Design review of a minibinder against a GatB/YqeY domain-containing protein

The target was a GatB/YqeY domain-containing protein from Bacillota.

Target sequence: MGLRERLDEDLKAALRAKDQRRLAVIRGVKAAILAEETKGTRTSLDDDGIVGVLSKEIKQRRDAIPDFRRGNRPDLVEQAEAEIAILEEYLPAPLSPAELEALVEEAVAETGASGPRDMGKVMGWLRPRTRGRADGKAVADLVKARLGG

Starting binder sequence: EIYILLMEAVYDRYGGPNASIKDFKKALRMLRYIYEDIEEEEKGTPEYEEYTKLAKKLMKKTQKKLEKKLKAQ

Predicted structure:
Amino acid sequence: MGLRERLDEDLKAALRAKDQRRLAVIRGVKAAILAEETKGTRTSLDDDGIVGVLSKEIKQRRDAIPDFRRGNRPDLVEQAEAEIAILEEYLPAPLSPAELEALVEEAVAETGASGPRDMGKVMGWLRPRTRGRADGKAVADLVKARLGG
Amino acid sequence: EIYILLMEAVYDRYGGPNASIKDFKKALRMLRYIYEDIEEEEKGTPEYEEYTKLAKKLMKKTQKKLEKKLKAQ
Repeated sequence: MGLRERLDEDLKAALRAKDQRRLAVIRGVKAAILAEETKGTRTSLDDDGIVGVLSKEIKQRRDAIPDFRRGNRPDLVEQAEAEIAILEEYLPAPLSPAELEALVEEAVAETGASGPRDMGKVMGWLRPRTRGRADGKAVADLVKARLGG
Repeated sequence: EIYILLMEAVYDRYGGPNASIKDFKKALRMLRYIYEDIEEEEKGTPEYEEYTKLAKKLMKKTQKKLEKKLKAQ
């Protein structure tokens, strides 16, 4: 079952359960998906595209938390953290540092990468295997270090 | 019921008091898309009148807000 179908089913379940927080999060995700699908040529996002939407929703909330703390708003911090937890339910399990390092080694071996000019090949191999599981900058930093950058 | 929730989410996200001109245009585009989908999929169903009434209401409200913001420029 794909992420779109899962989101649709969970929206209905949240409505029936009167789970207002989950309802608000999921309908916000669906609005964000529609916004992406209607930007230019109408396109249907696949699961990879939906993971991208989910990741952006999470990042926006994470980026706001320091400001909420600085403003002495622990209520908003708690709300953001709860919403992030709901969004993360739709993402694959995060990669541990060791798992990510192993994937980078595998990517280098599989692509035949030998230096910094090969970074694009390595990142291309890694993207479907790290989407929603690791921070993109962290992945890029590891690849750069491995390739001698 | 999914249509109602989606239309309300679009309006809440892009048509609220802090919305930019760009946001209002986005909301209208999205609400029109939803309206067209309702016309294609729900015509003749018991729910059709409720769905189209809400779509027209939210598009009208969004259009008025957009026009007001454009005049204030």

Nothing was measured in a lab, and every structure and outcome here is a computational prediction.

Candidate 1 introduced p.Leu5Phe, p.Glu8His and p.Glu36Asp into the starting binder, the initial reference, and came out far behind in the prediction. In the reference, Leu5 on the binder's first helix packed against target Leu11, while binder Glu8 and Glu36 only grazed target Arg27 and Arg42, respectively. The candidate could not be placed confidently on the target. Phenylalanine may have been too bulky beside Leu11, but its effect could not be separated from the others.

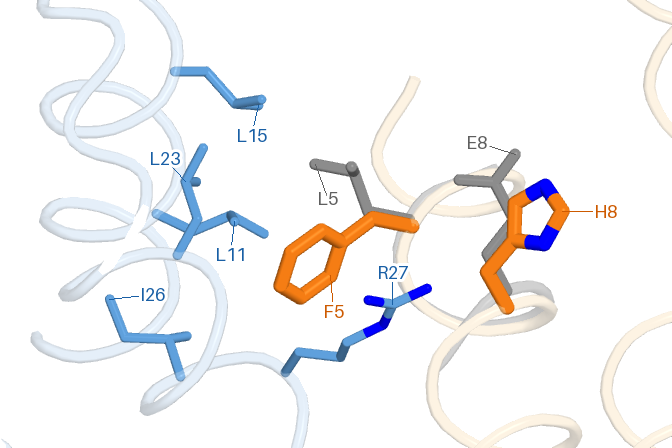
Changes p.Leu5Phe and p.Glu8His near target Leu11, Leu15 and Arg27, with old side chains in gray, new ones in orange and target residues in blue. These views use one predicted model apiece and draw its polar contacts as dashes; a bond that most other predictions lack is treated as absent in the text.

Candidate 2 combined p.Arg13Met, p.Lys26Arg, p.Tyr33Trp and p.Glu36Met. It was predicted to bind much more weakly, and no reliable pose emerged. Binder Arg13 had formed a salt bridge with target Glu57 and a hydrogen bond to the backbone of target Gly28, and methionine can replace neither. On the binder's second helix, Tyr33 had lain against target Leu34, Thr38 and Arg42, hydrogen bonding to the last. The other changes were peripheral, so the lost charge and the larger ring were the likelier causes.

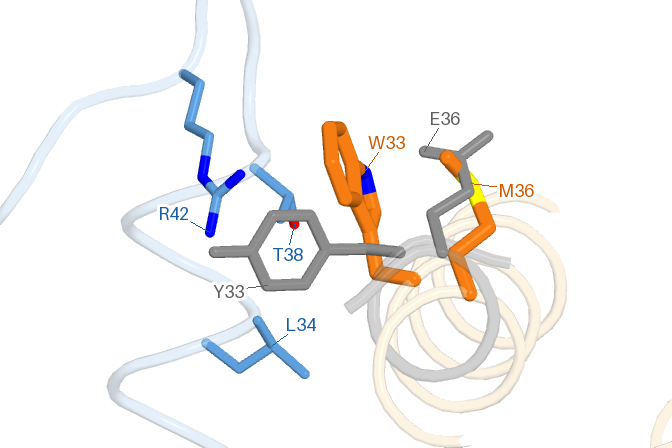
Changes p.Tyr33Trp and p.Glu36Met beside target Leu34, Thr38 and Arg42.

With p.Glu8Gln, p.Met30Leu and p.Ile34Val, candidate 3 fell behind the reference in the prediction. Binder Met30 had covered target Ala31, Leu34 and Ala35, and binder Ile34 had also rested on target Leu34. Both replacements stayed hydrophobic but reached less far, while glutamine removed a negative charge near target Arg27. The binding arrangement was too uncertain to show which mattered.

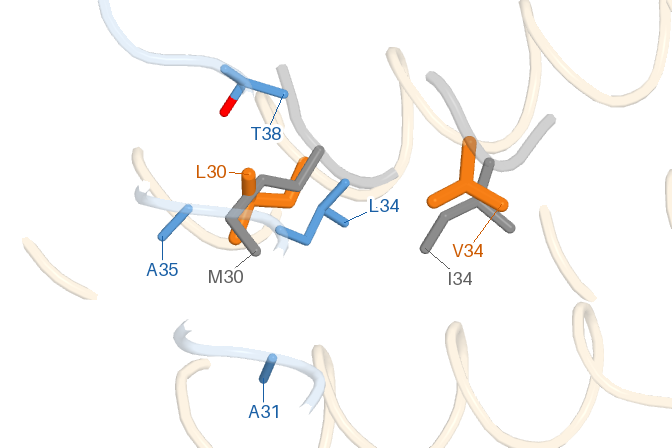
Changes p.Met30Leu and p.Ile34Val facing target Ala31, Leu34, Ala35 and Thr38.

Candidate 4 carried p.Glu8Gln, p.Arg13Lys and p.Tyr33Ile, and weaker binding was predicted. Lysine kept a positive charge available for target Glu57, whereas isoleucine gave up the ring and hydroxyl that had met target Arg42. Without a dependable pose, the new contacts were unknown. Neutralizing binder Glu8 was common to this candidate and the previous one, which made it a suspect without isolating it.

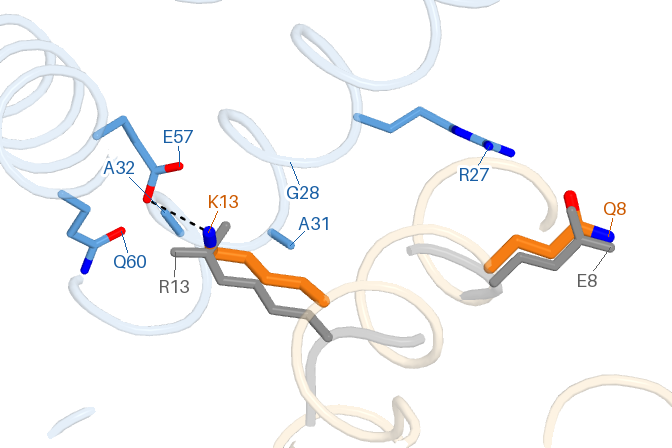
Changes p.Arg13Lys and p.Glu8Gln with target Arg27, Gly28 and Glu57.

The changes in candidate 5 were p.Glu8Tyr, p.Tyr14Leu and p.Glu36Ser. The prediction put it far behind and left its position on the target unresolved. All of these binder residues had made only glancing contact, Tyr14 with target Ala31, Ala32 and Ala35, so the contacts did not explain the drop. Removing acidic side chains near the target's arginines may have cost some longer-range attraction.

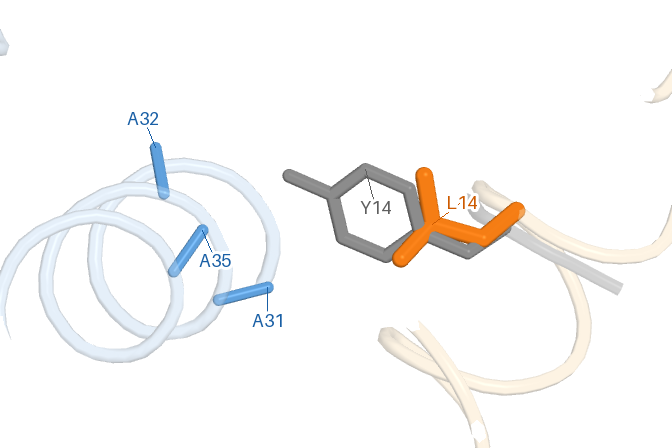
Change p.Tyr14Leu near target Ala31, Ala32 and Ala35.

Candidate 6, with p.Glu8Gln, p.Arg13Met, p.Tyr33Val and p.Ile34Met, was predicted to bind far more weakly. It again lacked the positive charge that paired with target Glu57, and it reshaped both of the neighboring binder side chains that lay on target Leu34. No trustworthy complex was obtained, and a disturbance to either helix could have been responsible.

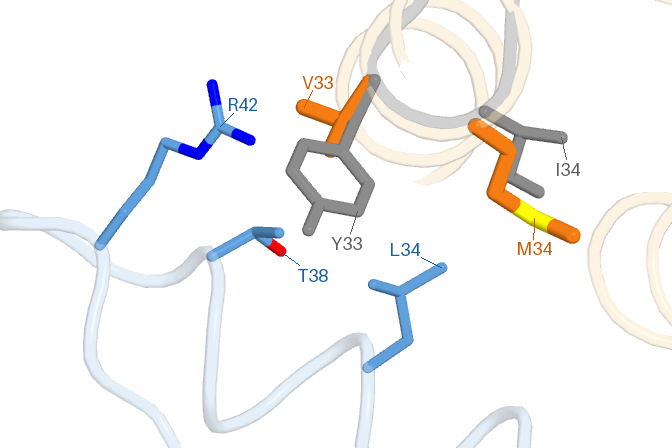
Changes p.Tyr33Val and p.Ile34Met, laid onto the reference's pose, with target Leu34, Thr38 and Arg42.

Candidate 7 brought together p.Ala9Tyr, p.Val10Tyr, p.Arg13Lys and p.Arg29Tyr, and it trailed by a wide margin in the prediction, with no credible pose. Binder Ala9 had sat against target Arg27, and binder Val10 had brushed target Ala31 and Leu34. Large rings at these positions plausibly kept the helices apart. The candidate also gave up binder Arg29, which had packed on target Thr38 and hydrogen bonded to it, backbone included.

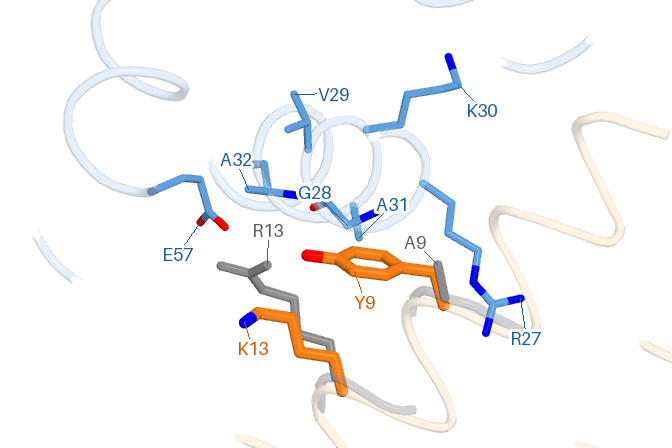
Changes p.Ala9Tyr and p.Arg13Lys, overlaid on the reference's pose, with target Arg27 through Ala32 and Glu57.

For candidate 8, the changes were p.Glu1Lys, p.Asp12Asn, p.Arg29Leu and p.Glu36Gly. Predicted binding was much weaker, and the docking was uncertain. Asparagine could not sustain the salt bridge from binder Asp12 to target Arg27, and a leucine side chain could not donate hydrogen bonds to target Thr38. Binder Glu1 had scarcely reached target Leu15, while glycine at binder position 36 may have loosened the second helix.

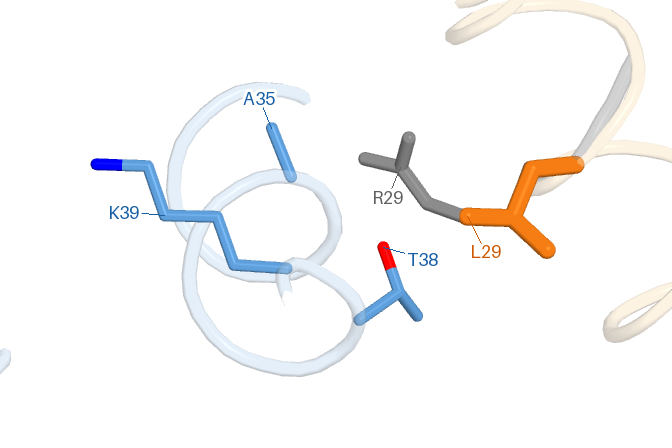
Change p.Arg29Leu, placed on the reference's pose, near target Ala35, Thr38 and Lys39.

Candidate 9 made the changes p.Ile2Leu, p.Ala9Gly, p.Arg13Lys and p.Met30Leu, and came out far ahead in the prediction. Binder Leu2 kept the contact with target Lys12 and added target Asp8. Binder Gly9 only skimmed target Arg27 and Ala31, but its neighbor Val10 now packed on that alanine. Binder Lys13 preserved the salt bridge to target Glu57 and rested on Gly28 instead of hydrogen bonding to it. Binder Leu30 held target Leu34 and Ala35 but let go of Ala31.

Removing the methyl group at binder position 9 may have let the first helix settle closer, although no single change could be credited. Lys13 and Leu30 had each appeared in candidates that fell behind, so neither guaranteed a gain. All four changes were carried forward as the new reference. In it, binder Glu8 also formed a salt bridge with target Arg27, and binder Leu5 reached target Leu15 and Arg27 as well as Leu11.

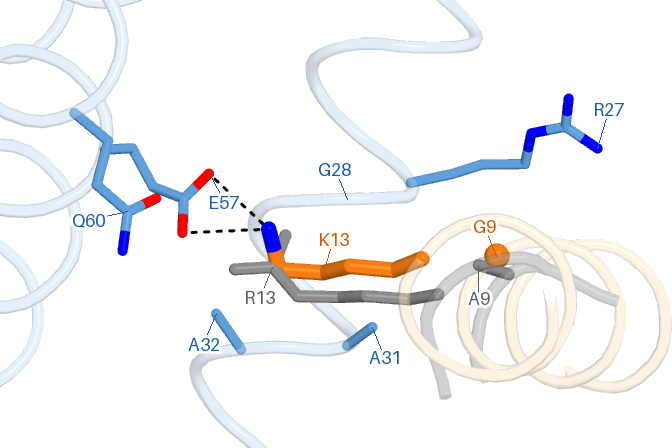
Changes p.Arg13Lys and p.Ala9Gly with target Arg27, Gly28, Ala31 and Glu57.

Candidate 10 applied p.Lys13Asp, p.Arg29His and p.Tyr33Asp to this reference and was predicted to bind far more weakly. Aspartate at binder position 13 would face the like charge of target Glu57. Histidine was probably too short to reproduce the hydrogen bonds to target Thr38, and aspartate at binder position 33 offered little to hydrophobic target Leu34. These remained inferences, since no pose was well supported.

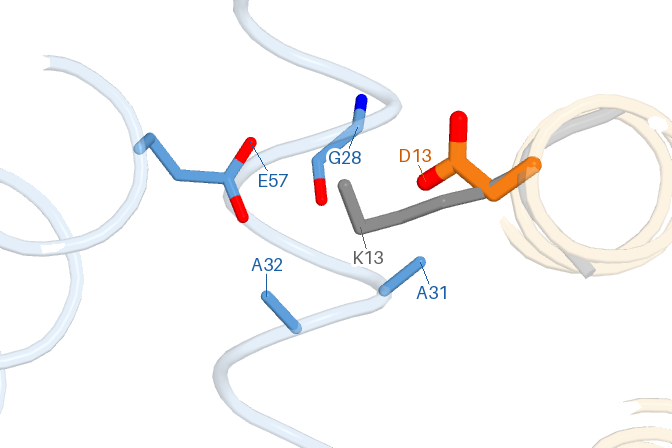
Change p.Lys13Asp, superimposed on the reference's pose, with target Gly28, Ala31, Ala32 and Glu57.

In candidate 11, p.Leu2Phe, p.Leu5Met, p.Glu8Asp and p.Gly9Ser together gave a result far behind the reference in the prediction. The binder shifted on the target. Its Phe2 found no stable contact where leucine had met target Asp8 and Lys12, and its Met5 retained only target Leu11. The shorter binder Asp8 lost the salt bridge to target Arg27, and binder Leu6 came away from target Lys30. Binder Ser9 did pack against and hydrogen bond to target Arg27, but that new bond accompanied a general loss of grip along the first helix.

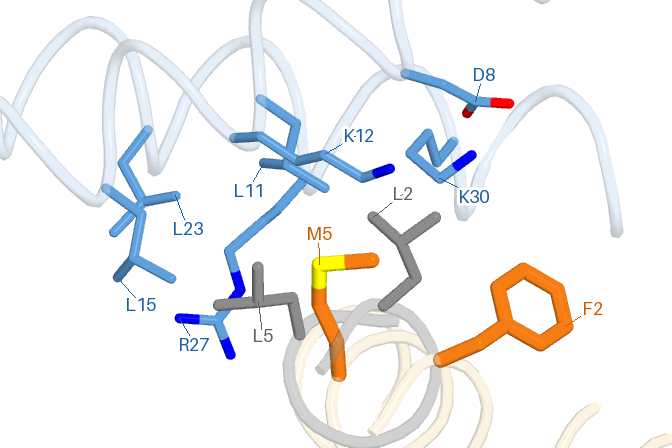
Changes p.Leu5Met and p.Leu2Phe among target Asp8, Leu11, Lys12, Leu15 and Arg27.

Candidate 12 comprised p.Leu6Ala, p.Glu8Asp and p.Asp12Asn. Much weaker binding was predicted, with no convincing placement. Binder Leu6 had packed on target Lys30, whose long side chain offers a hydrocarbon surface that alanine would struggle to reach. The other changes shortened one acidic partner of target Arg27 and neutralized the other, probably undermining both salt bridges at once.

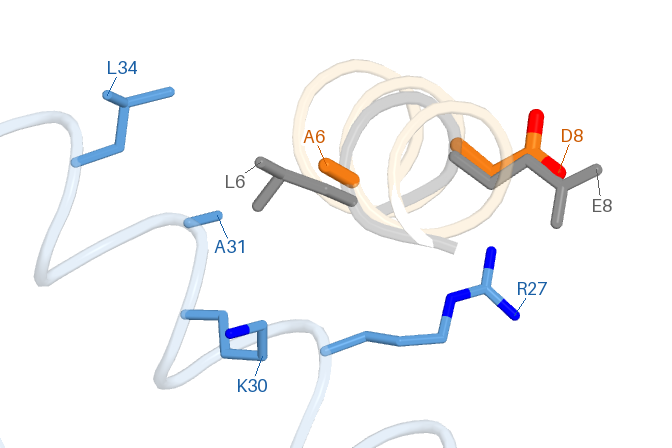
Changes p.Leu6Ala and p.Glu8Asp near target Arg27, Lys30, Ala31 and Leu34.

Candidate 13, bearing p.Leu2Ile, p.Asp12Asn and p.Tyr33Phe, came out behind in the prediction. Binder Ile2 kept target Lys12 but lost target Asp8, and binder Asn12 made only faint contact with target Arg27 in place of the salt bridge. Binder Phe33 packed on target Leu34, Thr38 and Arg42 just as tyrosine had. The visible losses therefore pointed to the first helix more than to the missing hydroxyl.

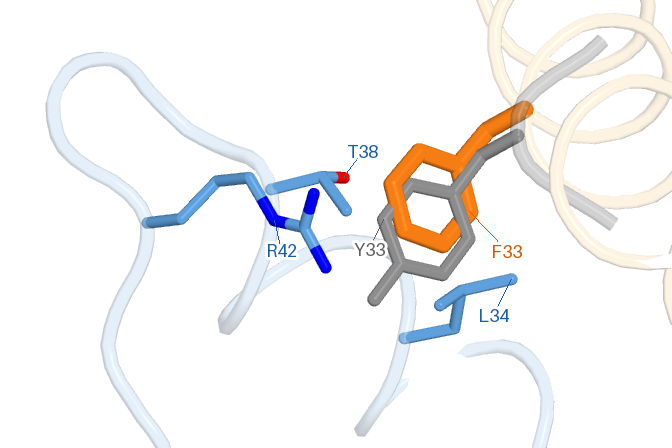
Change p.Tyr33Phe against target Leu34, Thr38 and Arg42.

Changes p.Lys13Glu, p.Tyr14Asp and p.Ile34Leu made up candidate 14, which was predicted to bind much more weakly and could not be positioned reliably. It reversed the charge facing target Glu57 and put another acid next door, near the nonpolar target Ala31, Ala32 and Ala35. Repulsion was a likely explanation, as in candidate 10. The milder swap against target Leu34 could not be judged separately.

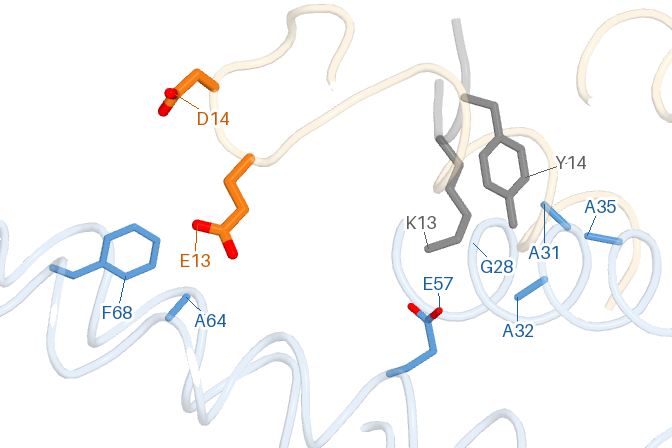
Changes p.Lys13Glu and p.Tyr14Asp, set on the reference's pose, with target Gly28, Ala31, Ala32, Ala35 and Glu57.

Candidate 15 introduced p.Lys26Thr, p.Tyr33Ile and p.Glu41Asp, and was predicted to bind more tightly. Binder Ile33 packed only on target Thr38, giving up the tyrosine's contacts with Leu34 and Arg42. Binder Thr26 lost a marginal contact with target Ala35, and binder position 41 had no lasting contact before or after. The gains lay elsewhere: binder Asp37 formed a salt bridge with target Arg42, binder Glu8 packed on target Arg27, and binder Lys13 reached target Ala32.

Removing the ring may have freed target Arg42 to pair with the aspartate. However, Ile33 had also been part of candidate 4, so any benefit could have depended on the accompanying changes. All three changes were kept, and this candidate became the reference.

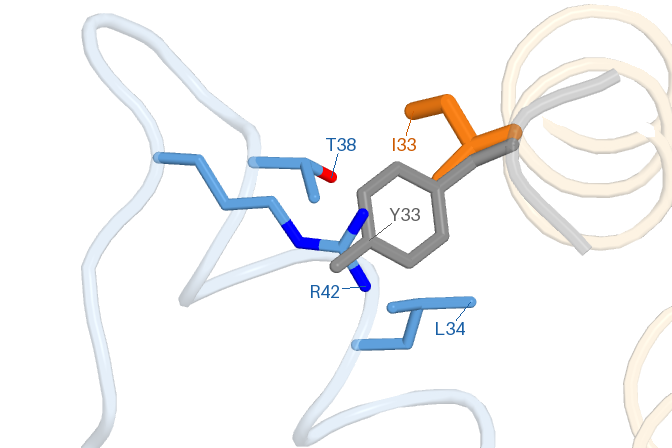
Change p.Tyr33Ile next to target Leu34, Thr38 and Arg42.

Candidate 16 carried p.Leu2Phe, p.Lys13Arg, p.Arg29Leu and p.Ile33Arg, and the prediction placed it far behind. Binder Arg13 kept the salt bridge to target Glu57 but lost the packing on Gly28 and Ala32, and binder Glu8 no longer packed on target Arg27. Binder Leu29 touched target Thr38 without the former hydrogen bonds. Binder Arg33 hydrogen bonded to that threonine and met target Leu34 and Arg42, but brought a positive charge close to the latter. Added packing of binder Phe2 on target Leu11 and binder Leu30 on target Thr38 apparently did not offset these costs.

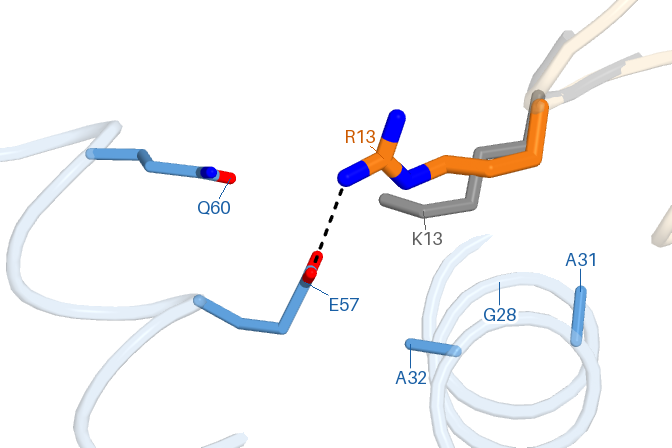
Change p.Lys13Arg with target Gly28, Ala31, Ala32 and Glu57.

Candidate 17 combined p.Leu5Met, p.Tyr14Ile, p.Ile33Met and p.Ile34Met. It was predicted to bind far more weakly, and its pose was indeterminate. In the reference, binder Leu5 had packed on target Leu11, Leu15 and Arg27, Tyr14 on target Ala31, Ile33 on target Thr38, and Ile34 on target Leu34. All the replacements were hydrophobic, which suggested that shape also mattered, with flexible methionines perhaps fitting less well than branched side chains.

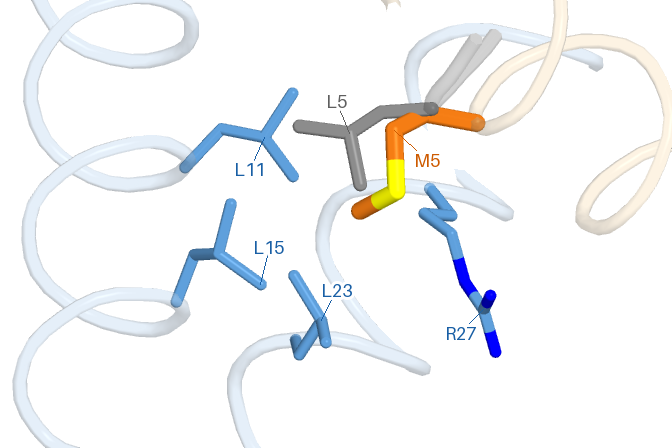
Change p.Leu5Met among target Leu11, Leu15, Leu23 and Arg27.

Candidate 15 was the best design overall, far ahead of the start in the prediction and with a confidently modelled interface. It carried p.Ile2Leu, p.Ala9Gly, p.Arg13Lys, p.Lys26Thr, p.Met30Leu, p.Tyr33Ile and p.Glu41Asp.

Final binder sequence: ELYILLMEGVYDKYGGPNASIKDFKTALRLLRIIYEDIEEDEKGTPEYEEYTKLAKKLMKKTQKKLEKKLKAQ

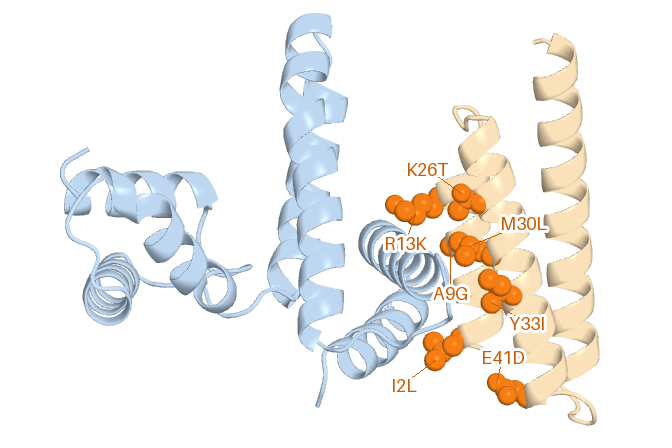
The whole final complex, with the target in pale blue, the binder in pale orange and the side chains that differ from the start as orange spheres.

Because changes always came in groups, the predictions favored a pattern more than any single residue. On the binder's first helix, they favored leucines at positions 2, 5 and 6 against target Asp8, Leu11, Lys12, Leu15 and Lys30, with acidic Glu8 and Asp12 both pairing with target Arg27. They also favored glycine at binder position 9, Val10 and Tyr14 over target Ala31, and Lys13 bridging to target Glu57. On the second helix, they favored Arg29 as a hydrogen bond donor to target Thr38, branched hydrophobic Leu30, Ile33 and Ile34 across target Leu34, Ala35 and Thr38, and Asp37 opposite target Arg42.

The predictions disfavored combinations that removed or reversed the charge facing target Glu57, shortened or neutralized the acids facing target Arg27, lost the hydrogen bonds to target Thr38, or put a positive charge beside target Arg42. They also went against candidates with aromatic rings at binder positions 2, 5, 9 or 10, or with methionine in place of the branched side chains at binder positions 5, 33 and 34.